# Mutating a nanobody against an XRE family regulator

The starting design was a nanobody (VHH) that sat with all three CDR loops against a largely helical surface of an XRE family transcriptional regulator from Coprococcus. All structures and binding effects described here are computed predictions, not measurements. Residues are numbered sequentially along each chain, not by an antibody scheme.

Target sequence: MNSVIIGQRIKDARKSMNLTQKELGYLIYADGKYISRLENGGSLPSLKRLVLLSRVLNRTCDYFIWDIDVMEEDVTPREEIVIRDEQERKLLQLWREIC

Starting nanobody: QVQLQESGGGLVQAGGSLTLSCAVSGLTSSIEAVGWFRQAPGKEREFVAAIIVIIGKTYYTDSVKGRFTISRDNAKNTVFLQMNSLKPEDTAVYYCAASTLRLGAWIQDPSLWSYWGQGTQVTVSS

This is the structural model for those sequences.
């Protein structure tokens, strides 16, 4: 799942800087629950939050989205969320174009 | 509209201690971090330590870890740098600085700090 992969990359970068989820949340104008949700693949960051993560963690946006297929369908079967998958695909594609 | 005033510098023997103070005044509600930089003669200004005001997280450059401690007195808008086990290489002008940004990995970059004090001399004799 793209959101799980991105979440793991956020977690790895956070740990490399010795930040707690609360501390990272503060630095990007969010909270620790939001960081936990991102790291577990429960959501994708907005463009604003992705830019803040990139700055705070000193990683390019590409670090988070490298080698993911923005055209790839989510391999997890979640039929009721076809619209959600489409929105996620559009968001990831925008990130690649901006980043 | 934010003013920083350092105090506590001076001459000290190697192995000694000093406490620097930075009084922060003016429009302080926008300040996200307060820190210390130092500049030795002929060298560039370098990061020493910082504290993130709201969350209290501290950062130190490697050469001062275990010897220097940054702290803050919220009631007085004062930030302190306790310097222990001083060495001649700690000799420098020490500047208090403040930033309006949540800096994270970029905390050591002086160009991202908006407000600066006038500096206080610390001299460590051998």
């Amino acid at each position: 799942m793209n959101s799980v992969i991105i979440g793991q990359r956020i977690k790895d970068a956070r740990k490399s800087m010795n930040l707690t989820q609360k501390e990272l949340g503060y630095l990007i104008y969010a909270d620790g629950k939001y960081i936990s949700r991102l790291e577990n693949g429960g959501s994708l960051p907005s463009l604003k939050r992705l830019v803040l993560l990139s700055r705070v963690l000193n990683r390019t946006c590409d670090y988070f989205i490298w080698d993911i297929d923005v055209m790839e369908e989510d391999v997890t079967p979640r039929e009721e969320i076809v619209i959600r998958d489409e929105q996620e695909r559009k968001l990831l594609q925008l990130w690649r174009e901006i980043c | 509209q934010v003013q920083l005033q350092e105090s506590g510098g001076g001459l000290v023997q190697a192995g000694g201690s000093l406490t620097l103070s930075c009084a922060v005044s003016g429009l302080t509600s926008s300040i996200e971090a307060v820190g210390w930089f130092r500049q030795a003669p002929g060298k560039e200004r370098e990061f020493v330590a910082a504290i993130i005001v709201i969350i209290g997280k501290t950062y130190y450059t490697d050469s001062v870890k275990g010897r220097f401690t940054i702290s803050r007195d919220n009631a007085k808008n004062t930030v302190f740098l306790q310097m222990n086990s001083l060495k001649p290489e700690d000799t420098a002008v020490y500047y208090c600085a403040a930033s309006t940004l949540r800096l994270g990995a970029w905390i050591q970059d002086p160009s991202l700090w908006s407000y600066w004090g006038q500096g206080t001399q610390v001299t460590v004799s051998s």

The nanobody's E32, in CDR1, hydrogen-bonded to target Y26. In CDR2, I52, I54 and I55 lay against that tyrosine, with I55 also touching target E23. Neighbouring K57 formed a salt bridge with E23 and a hydrogen bond to the target's N18 backbone.

In CDR3, R102 hydrogen-bonded to the backbone of target Y26 and rested against Y26, L27 and Y29. The nanobody's A105 touched target M17 and N58 and made a backbone hydrogen bond with V56, while its W106 covered target R55 and N58 and bonded to the R55 backbone. All mutations below are in the nanobody.

## A33D, D109N and L112E

This variant's predicted grip was far looser than the starting design's, and it had no reliable pose. None of the three original residues steadily touched the target, so contacts do not explain the loss.

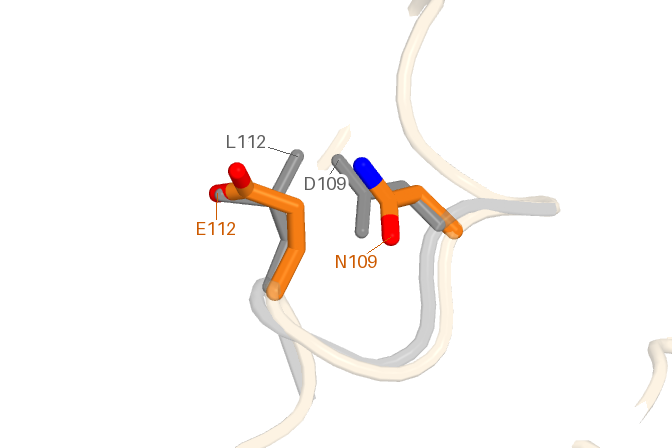
L112E and D109N overlaid on the earlier pose, with old side chains gray, new ones orange and target residues, blue in other close-ups, too distant to draw. The close-ups each come from a single predicted structure, whose polar contacts are dashed; the text counts only contacts that most of the models share.

## K57Y, Y59D and W106L

Predicted affinity was roughly maintained, but the pose shifted. Y57 lay against target L19 and L27 instead of bonding to E23 and N18, and D59 lost the tyrosine's faint contacts. L106 left target R55 and N58 for Q87, K90, L91 and L94, while the nanobody's A105 lost its bond to target V56. New contacts apparently offset the old without gain, so the starting design was kept.

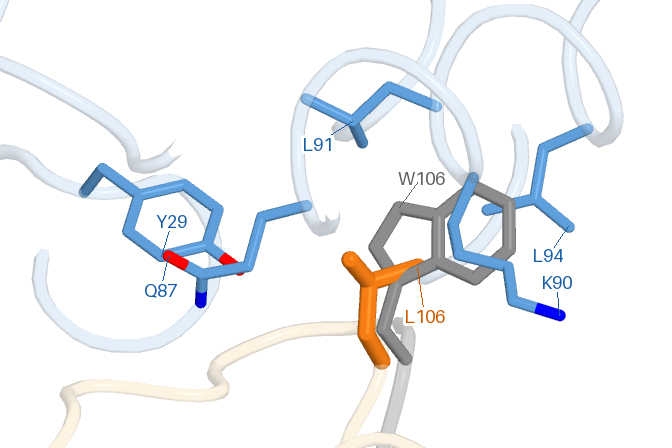
W106L with target Y29, Q87, K90, L91 and L94, the old binder overlaid on the new pose.

## R102F and G104S

Modelled binding fell far behind the starting design, with no dependable pose. Phenylalanine cannot supply arginine's hydrogen bond to the target backbone, and serine added bulk where G104 had grazed target M17, L27 and V56. Either could have been responsible.

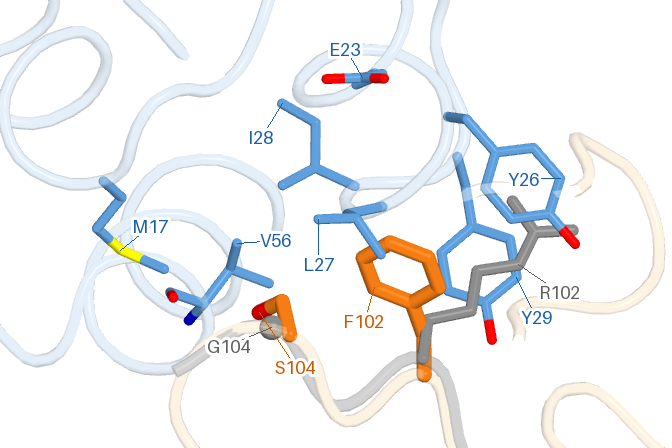
R102F and G104S on the earlier pose, near target M17, Y26, L27, Y29 and V56.

## I55L and K57S

The computed grip was looser, and the placement uncertain. Serine is uncharged and probably too short to replace K57's bonds to target E23 and N18, while leucine reshaped the side chain beside target Y26.

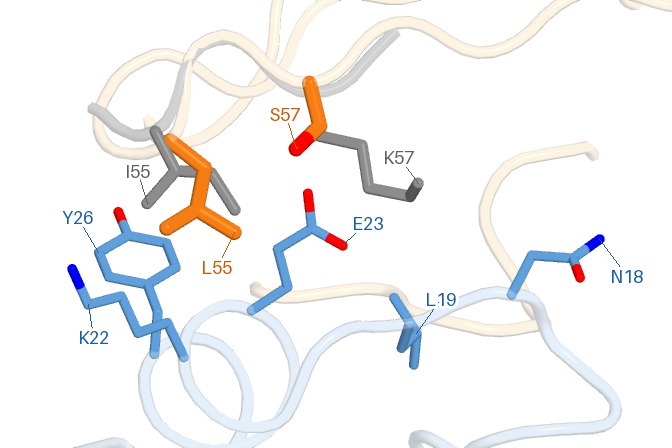
I55L and K57S on the earlier pose, near target N18, E23 and Y26.

## R102P, G104P and D109N

Predicted affinity worsened greatly, and no clear pose emerged. Besides removing R102's bond to target Y26, two prolines would restrict the CDR3 backbone and remove two of its hydrogen-bond donors.

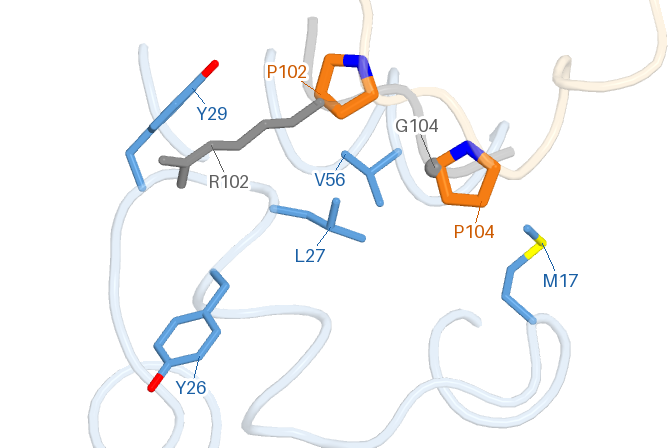
R102P and G104P beside target M17, Y26, L27, Y29 and V56.

## I54F and K57S

Predicted binding trailed the starting design badly, without a settled pose. The K57 salt bridge was again removed, and a large ring may have fitted poorly where I54 had met target Y26.

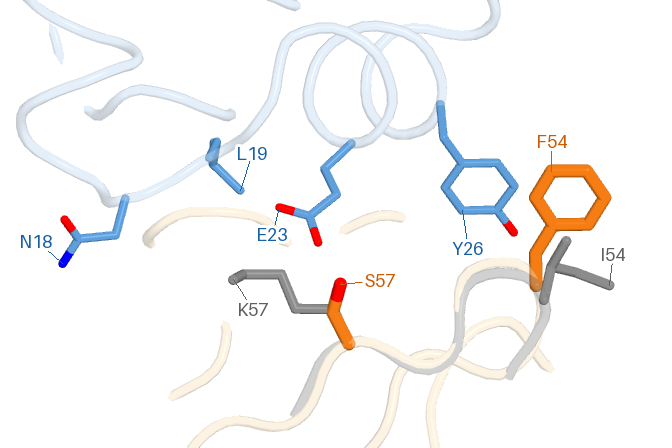
K57S and I54F on the earlier pose, near target N18, L19, E23 and Y26.

## I54D, Y59R and R102Q

The modelled grip was much looser, and the variant could not be placed reliably. Charges replaced I54 beside target Y26 and Y59 near target L19 and L27, plausibly a poor match for those hydrophobic groups. Glutamine also lacks R102's reach and charge.

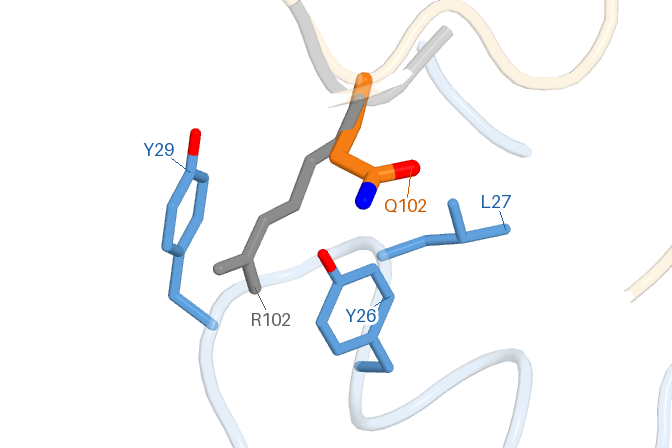
R102Q on the earlier pose, near target Y26, L27 and Y29.

## R102K and W106V

Computed affinity worsened, and the pose became uncertain. Lysine kept the charge but not arginine's flat guanidinium group, while valine could neither cover target R55 and N58 as broadly as tryptophan nor donate a side-chain hydrogen bond. Keeping the charge at 102 was not enough in this pairing.

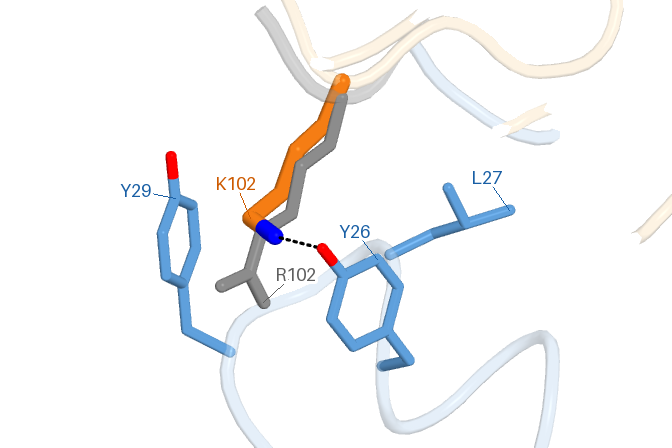
R102K beside target Y26, L27 and Y29.

## K57I, R102L and A105V

Binding was predicted to lag far behind the starting design, with no trustworthy pose. Two hydrogen-bonding side chains became purely hydrophobic, and valine may have crowded the spot where A105 approached the target's V56 backbone.

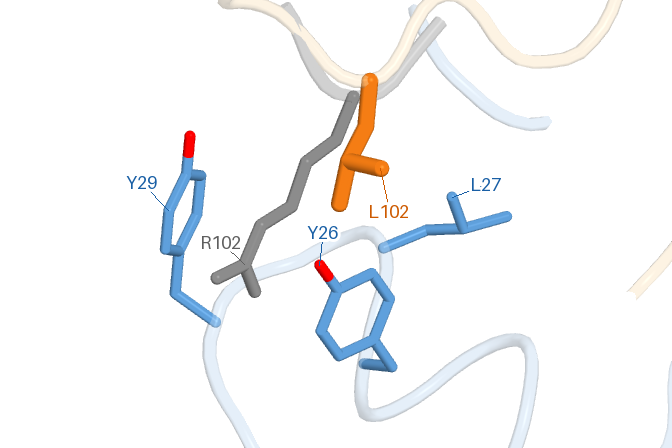
R102L on the earlier pose, near target Y26, L27 and Y29.

## I54V, I55L and R102M

The predicted grip loosened sharply, leaving the pose undefined. All three mutations altered contacts with target Y26. Methionine resembles arginine's flexible stem but lacks its hydrogen-bonding tip, a likely contributor.

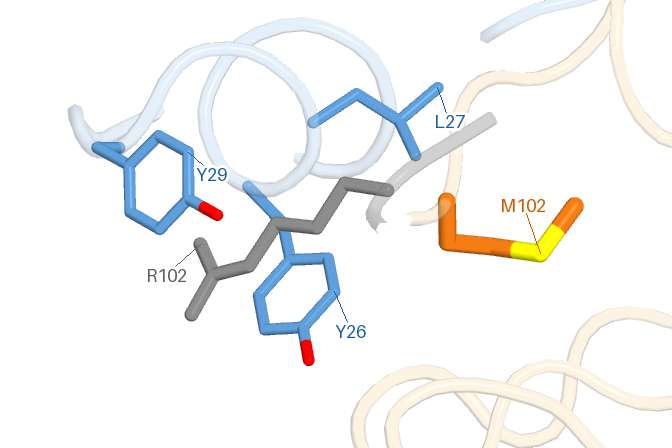
R102M on the earlier pose, near target Y26, L27 and Y29.

## E32R, R102K and A105S

Modelled affinity dropped steeply, and no convincing pose remained. E32R reversed the charge of a hydrogen-bond partner of target Y26, R102K altered another, and serine put a hydroxyl beside hydrophobic target M17. Their effects could not be separated.

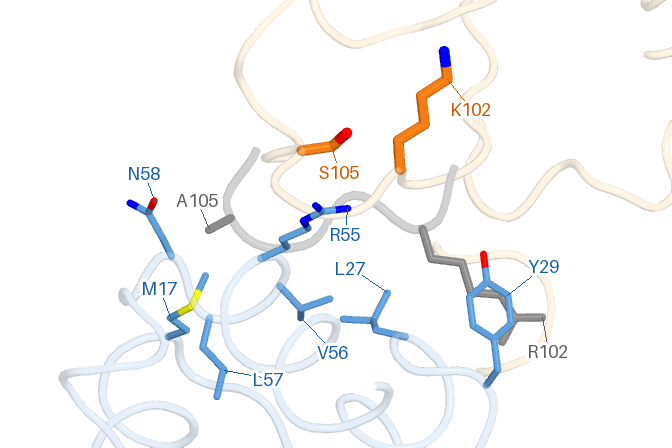
R102K and A105S near target M17, L27, Y29, V56 and N58.

## T28V, I54Q and L112E

Predicted binding surpassed the starting design, making this variant the best design so far, and all three mutations were carried forward. Where L112 had made no steady contact, E112 formed a salt bridge with target R55. Q54 still lay against target Y26, and position 28 stayed out of contact.

The new charge pair is the likeliest explanation, though it was not isolated. L112E had also appeared in the first variant, which suggests that A33D or D109N contributed to that loss.

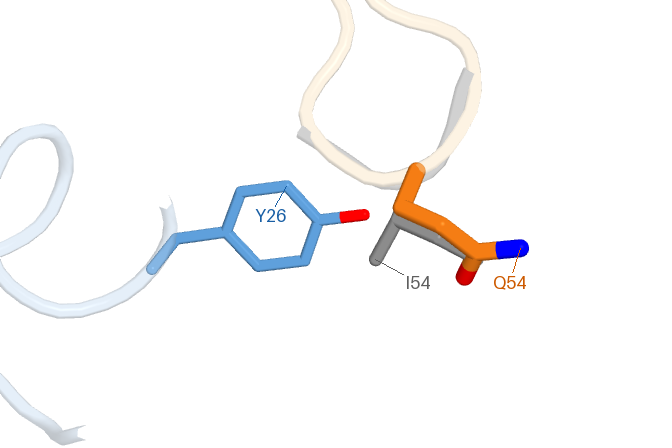
I54Q beside target Y26.

## E32V, I55H and K57H

The computed grip was far looser than that of the best design so far, with no secure placement. Valine removed E32's hydrogen bond to target Y26. Histidine, shorter than lysine and mostly neutral, was a poor prospect for pairing with target E23, and at 55 it replaced a hydrophobic contact with a polar ring.

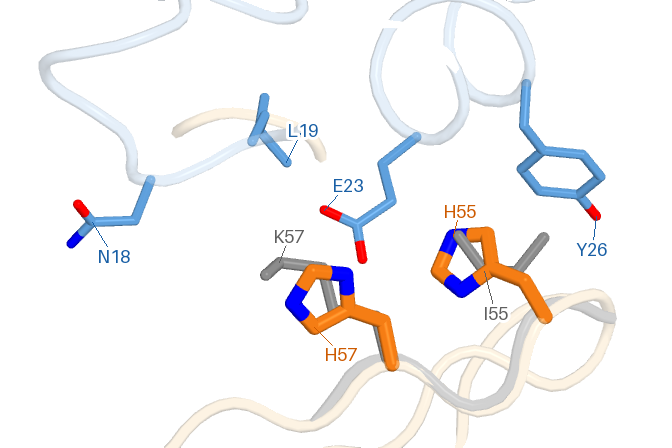
K57H and I55H on the earlier pose, near target N18, L19, E23 and Y26.

## I55F, G104M and W106N

Predicted affinity worsened greatly, and the pose was unresolved. Larger side chains at 55 and 104 may have crowded the interface, while asparagine gave up most of W106's surface against target R55 and N58.

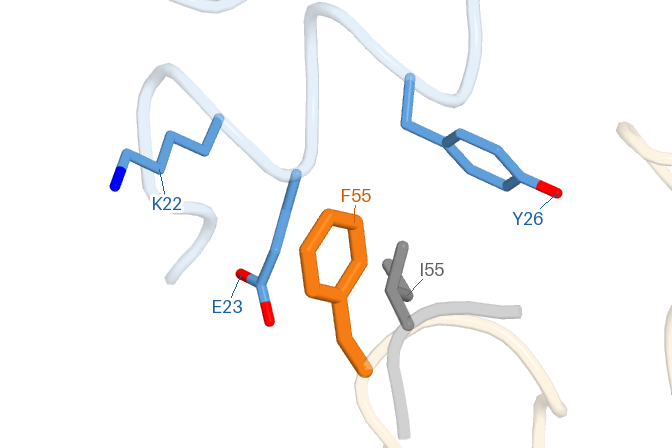
I55F beside target K22, E23 and Y26.

## E32V, R102L and G104L

Modelled binding fell well short of the best design so far, without a reliable pose. Both side chains that had hydrogen-bonded to target Y26 were gone, and leucine at 104 may have needed more room than glycine had occupied.

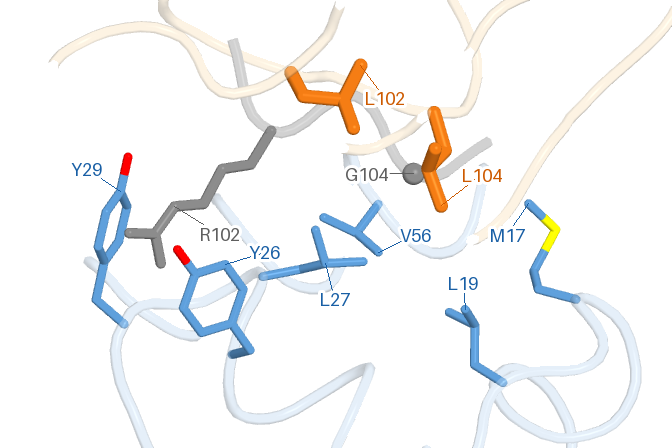
R102L and G104L near target M17, Y26, L27, Y29 and V56.

## I31V, I52V and W113Y

The predicted grip was tighter, and this variant became the best design so far. V52 kept isoleucine's contact with target Y26 using one carbon fewer, while positions 31 and 113 made no steady contact before or after. The contacts leave this gain unexplained.

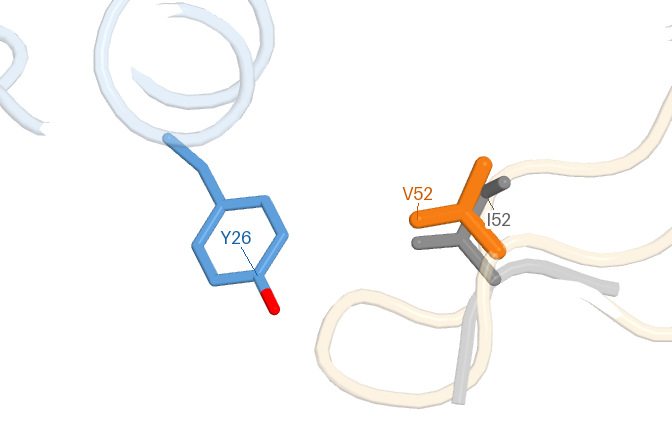
I52V beside target Y26.

## Y59W and L101G

Computed affinity improved, and both mutations joined the best design so far. Y59 had only brushed target L19, whereas the larger W59 rested against it, plausibly burying more hydrophobic surface. G101 gave up a marginal contact with target R55 and may have let CDR3 relax, so neither mutation can take sole credit.

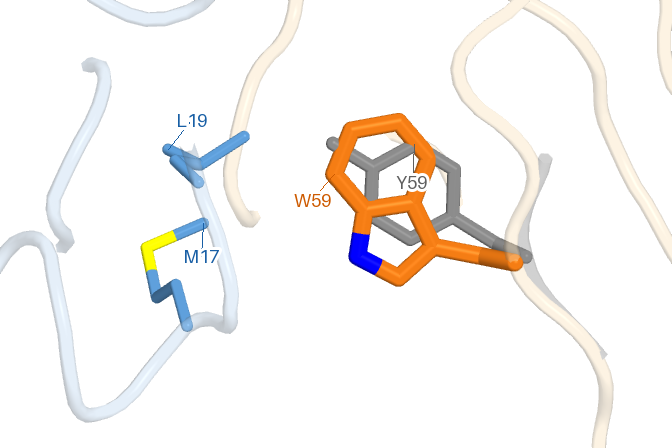
Y59W beside target M17 and L19.

## I55Y, R102L and A105W

Predicted binding lay far below the best design so far, and no firm pose was found. Large rings replaced smaller side chains beside target E23 and M17, possibly crowding both spots, and R102's hydrogen bond was again removed.

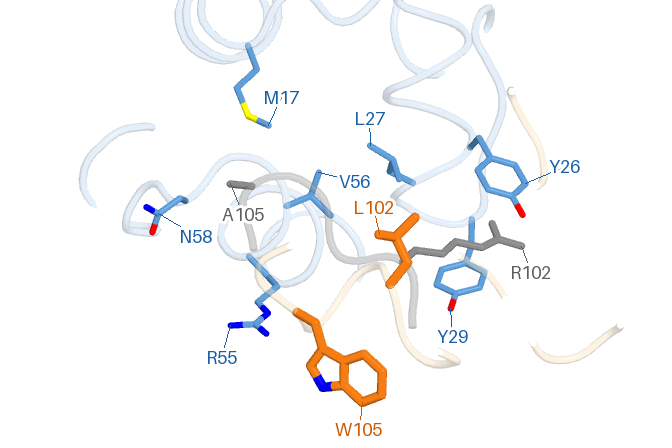
R102L and A105W on the earlier pose, near target M17, Y26, Y29, V56 and N58.

## I55L and L103Y

The modelled grip was far looser, although the variant still docked. L55 kept contact with target E23 and Y26 and added L27. Y103 reached target L52, where L103 had only skimmed target V56. However, the nanobody's V52 lost touch with target Y26, suggesting that the new contacts disturbed the fit around the tyrosine. The variant was not kept.

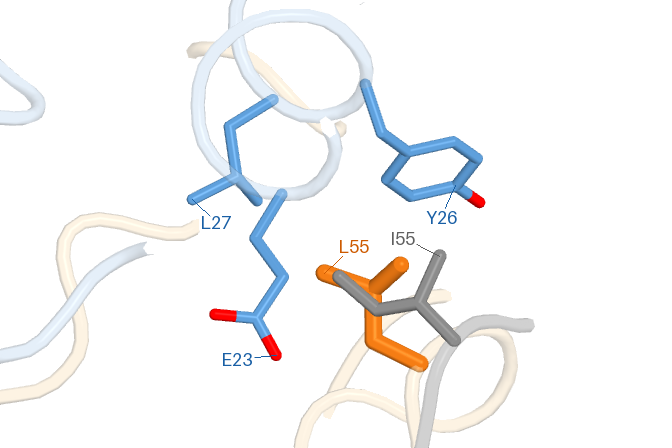
I55L beside target E23, Y26 and L27.

## What the predictions favor

The best design overall carried T28V, I31V, I52V, I54Q, Y59W, L101G, L112E and W113Y. It had a confidently modelled interface and far better predicted binding than the start.

Final nanobody: QVQLQESGGGLVQAGGSLTLSCAVSGLVSSVEAVGWFRQAPGKEREFVAAIVVQIGKTWYTDSVKGRFTISRDNAKNTVFLQMNSLKPEDTAVYYCAASTGRLGAWIQDPSEYSYWGQGTQVTVSS

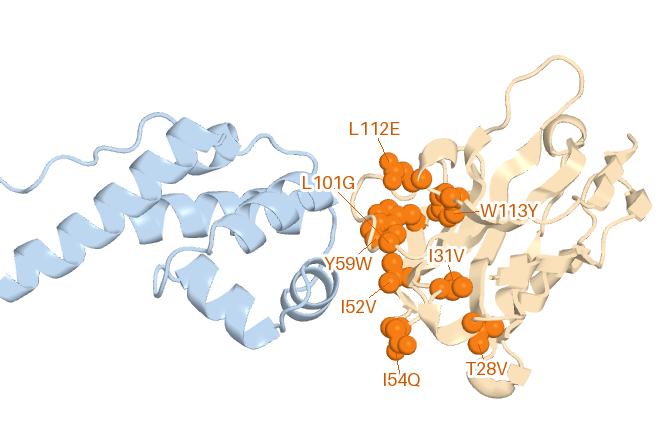
The final complex, with the target pale blue, the nanobody pale orange and mutated side chains as orange spheres.

The predictions favored surrounding target Y26 with hydrogen bonds from the nanobody's E32 and R102 and close contacts from V52, Q54 and I55. Every variant that replaced R102 or I55 had weaker predicted binding, though neither was ever changed alone.

Around this centre, the favored nanobody had lysine at 57 reaching the target's N18 backbone, although its salt bridge to E23 was absent from the final model. Small residues at 104 and 105 accompanied a backbone pairing with target V56, and tryptophan at 106 covered target R55 and N58. The clearest additions were a large aromatic at 59 against target L19 and an acid at 112 opposite target R55.

The predictions argued against replacing the hydrogen-bond partners of target Y26, enlarging nanobody positions 104 and 105, or putting rings at 55. They favored preserving that core and adding complementary contacts at its edges.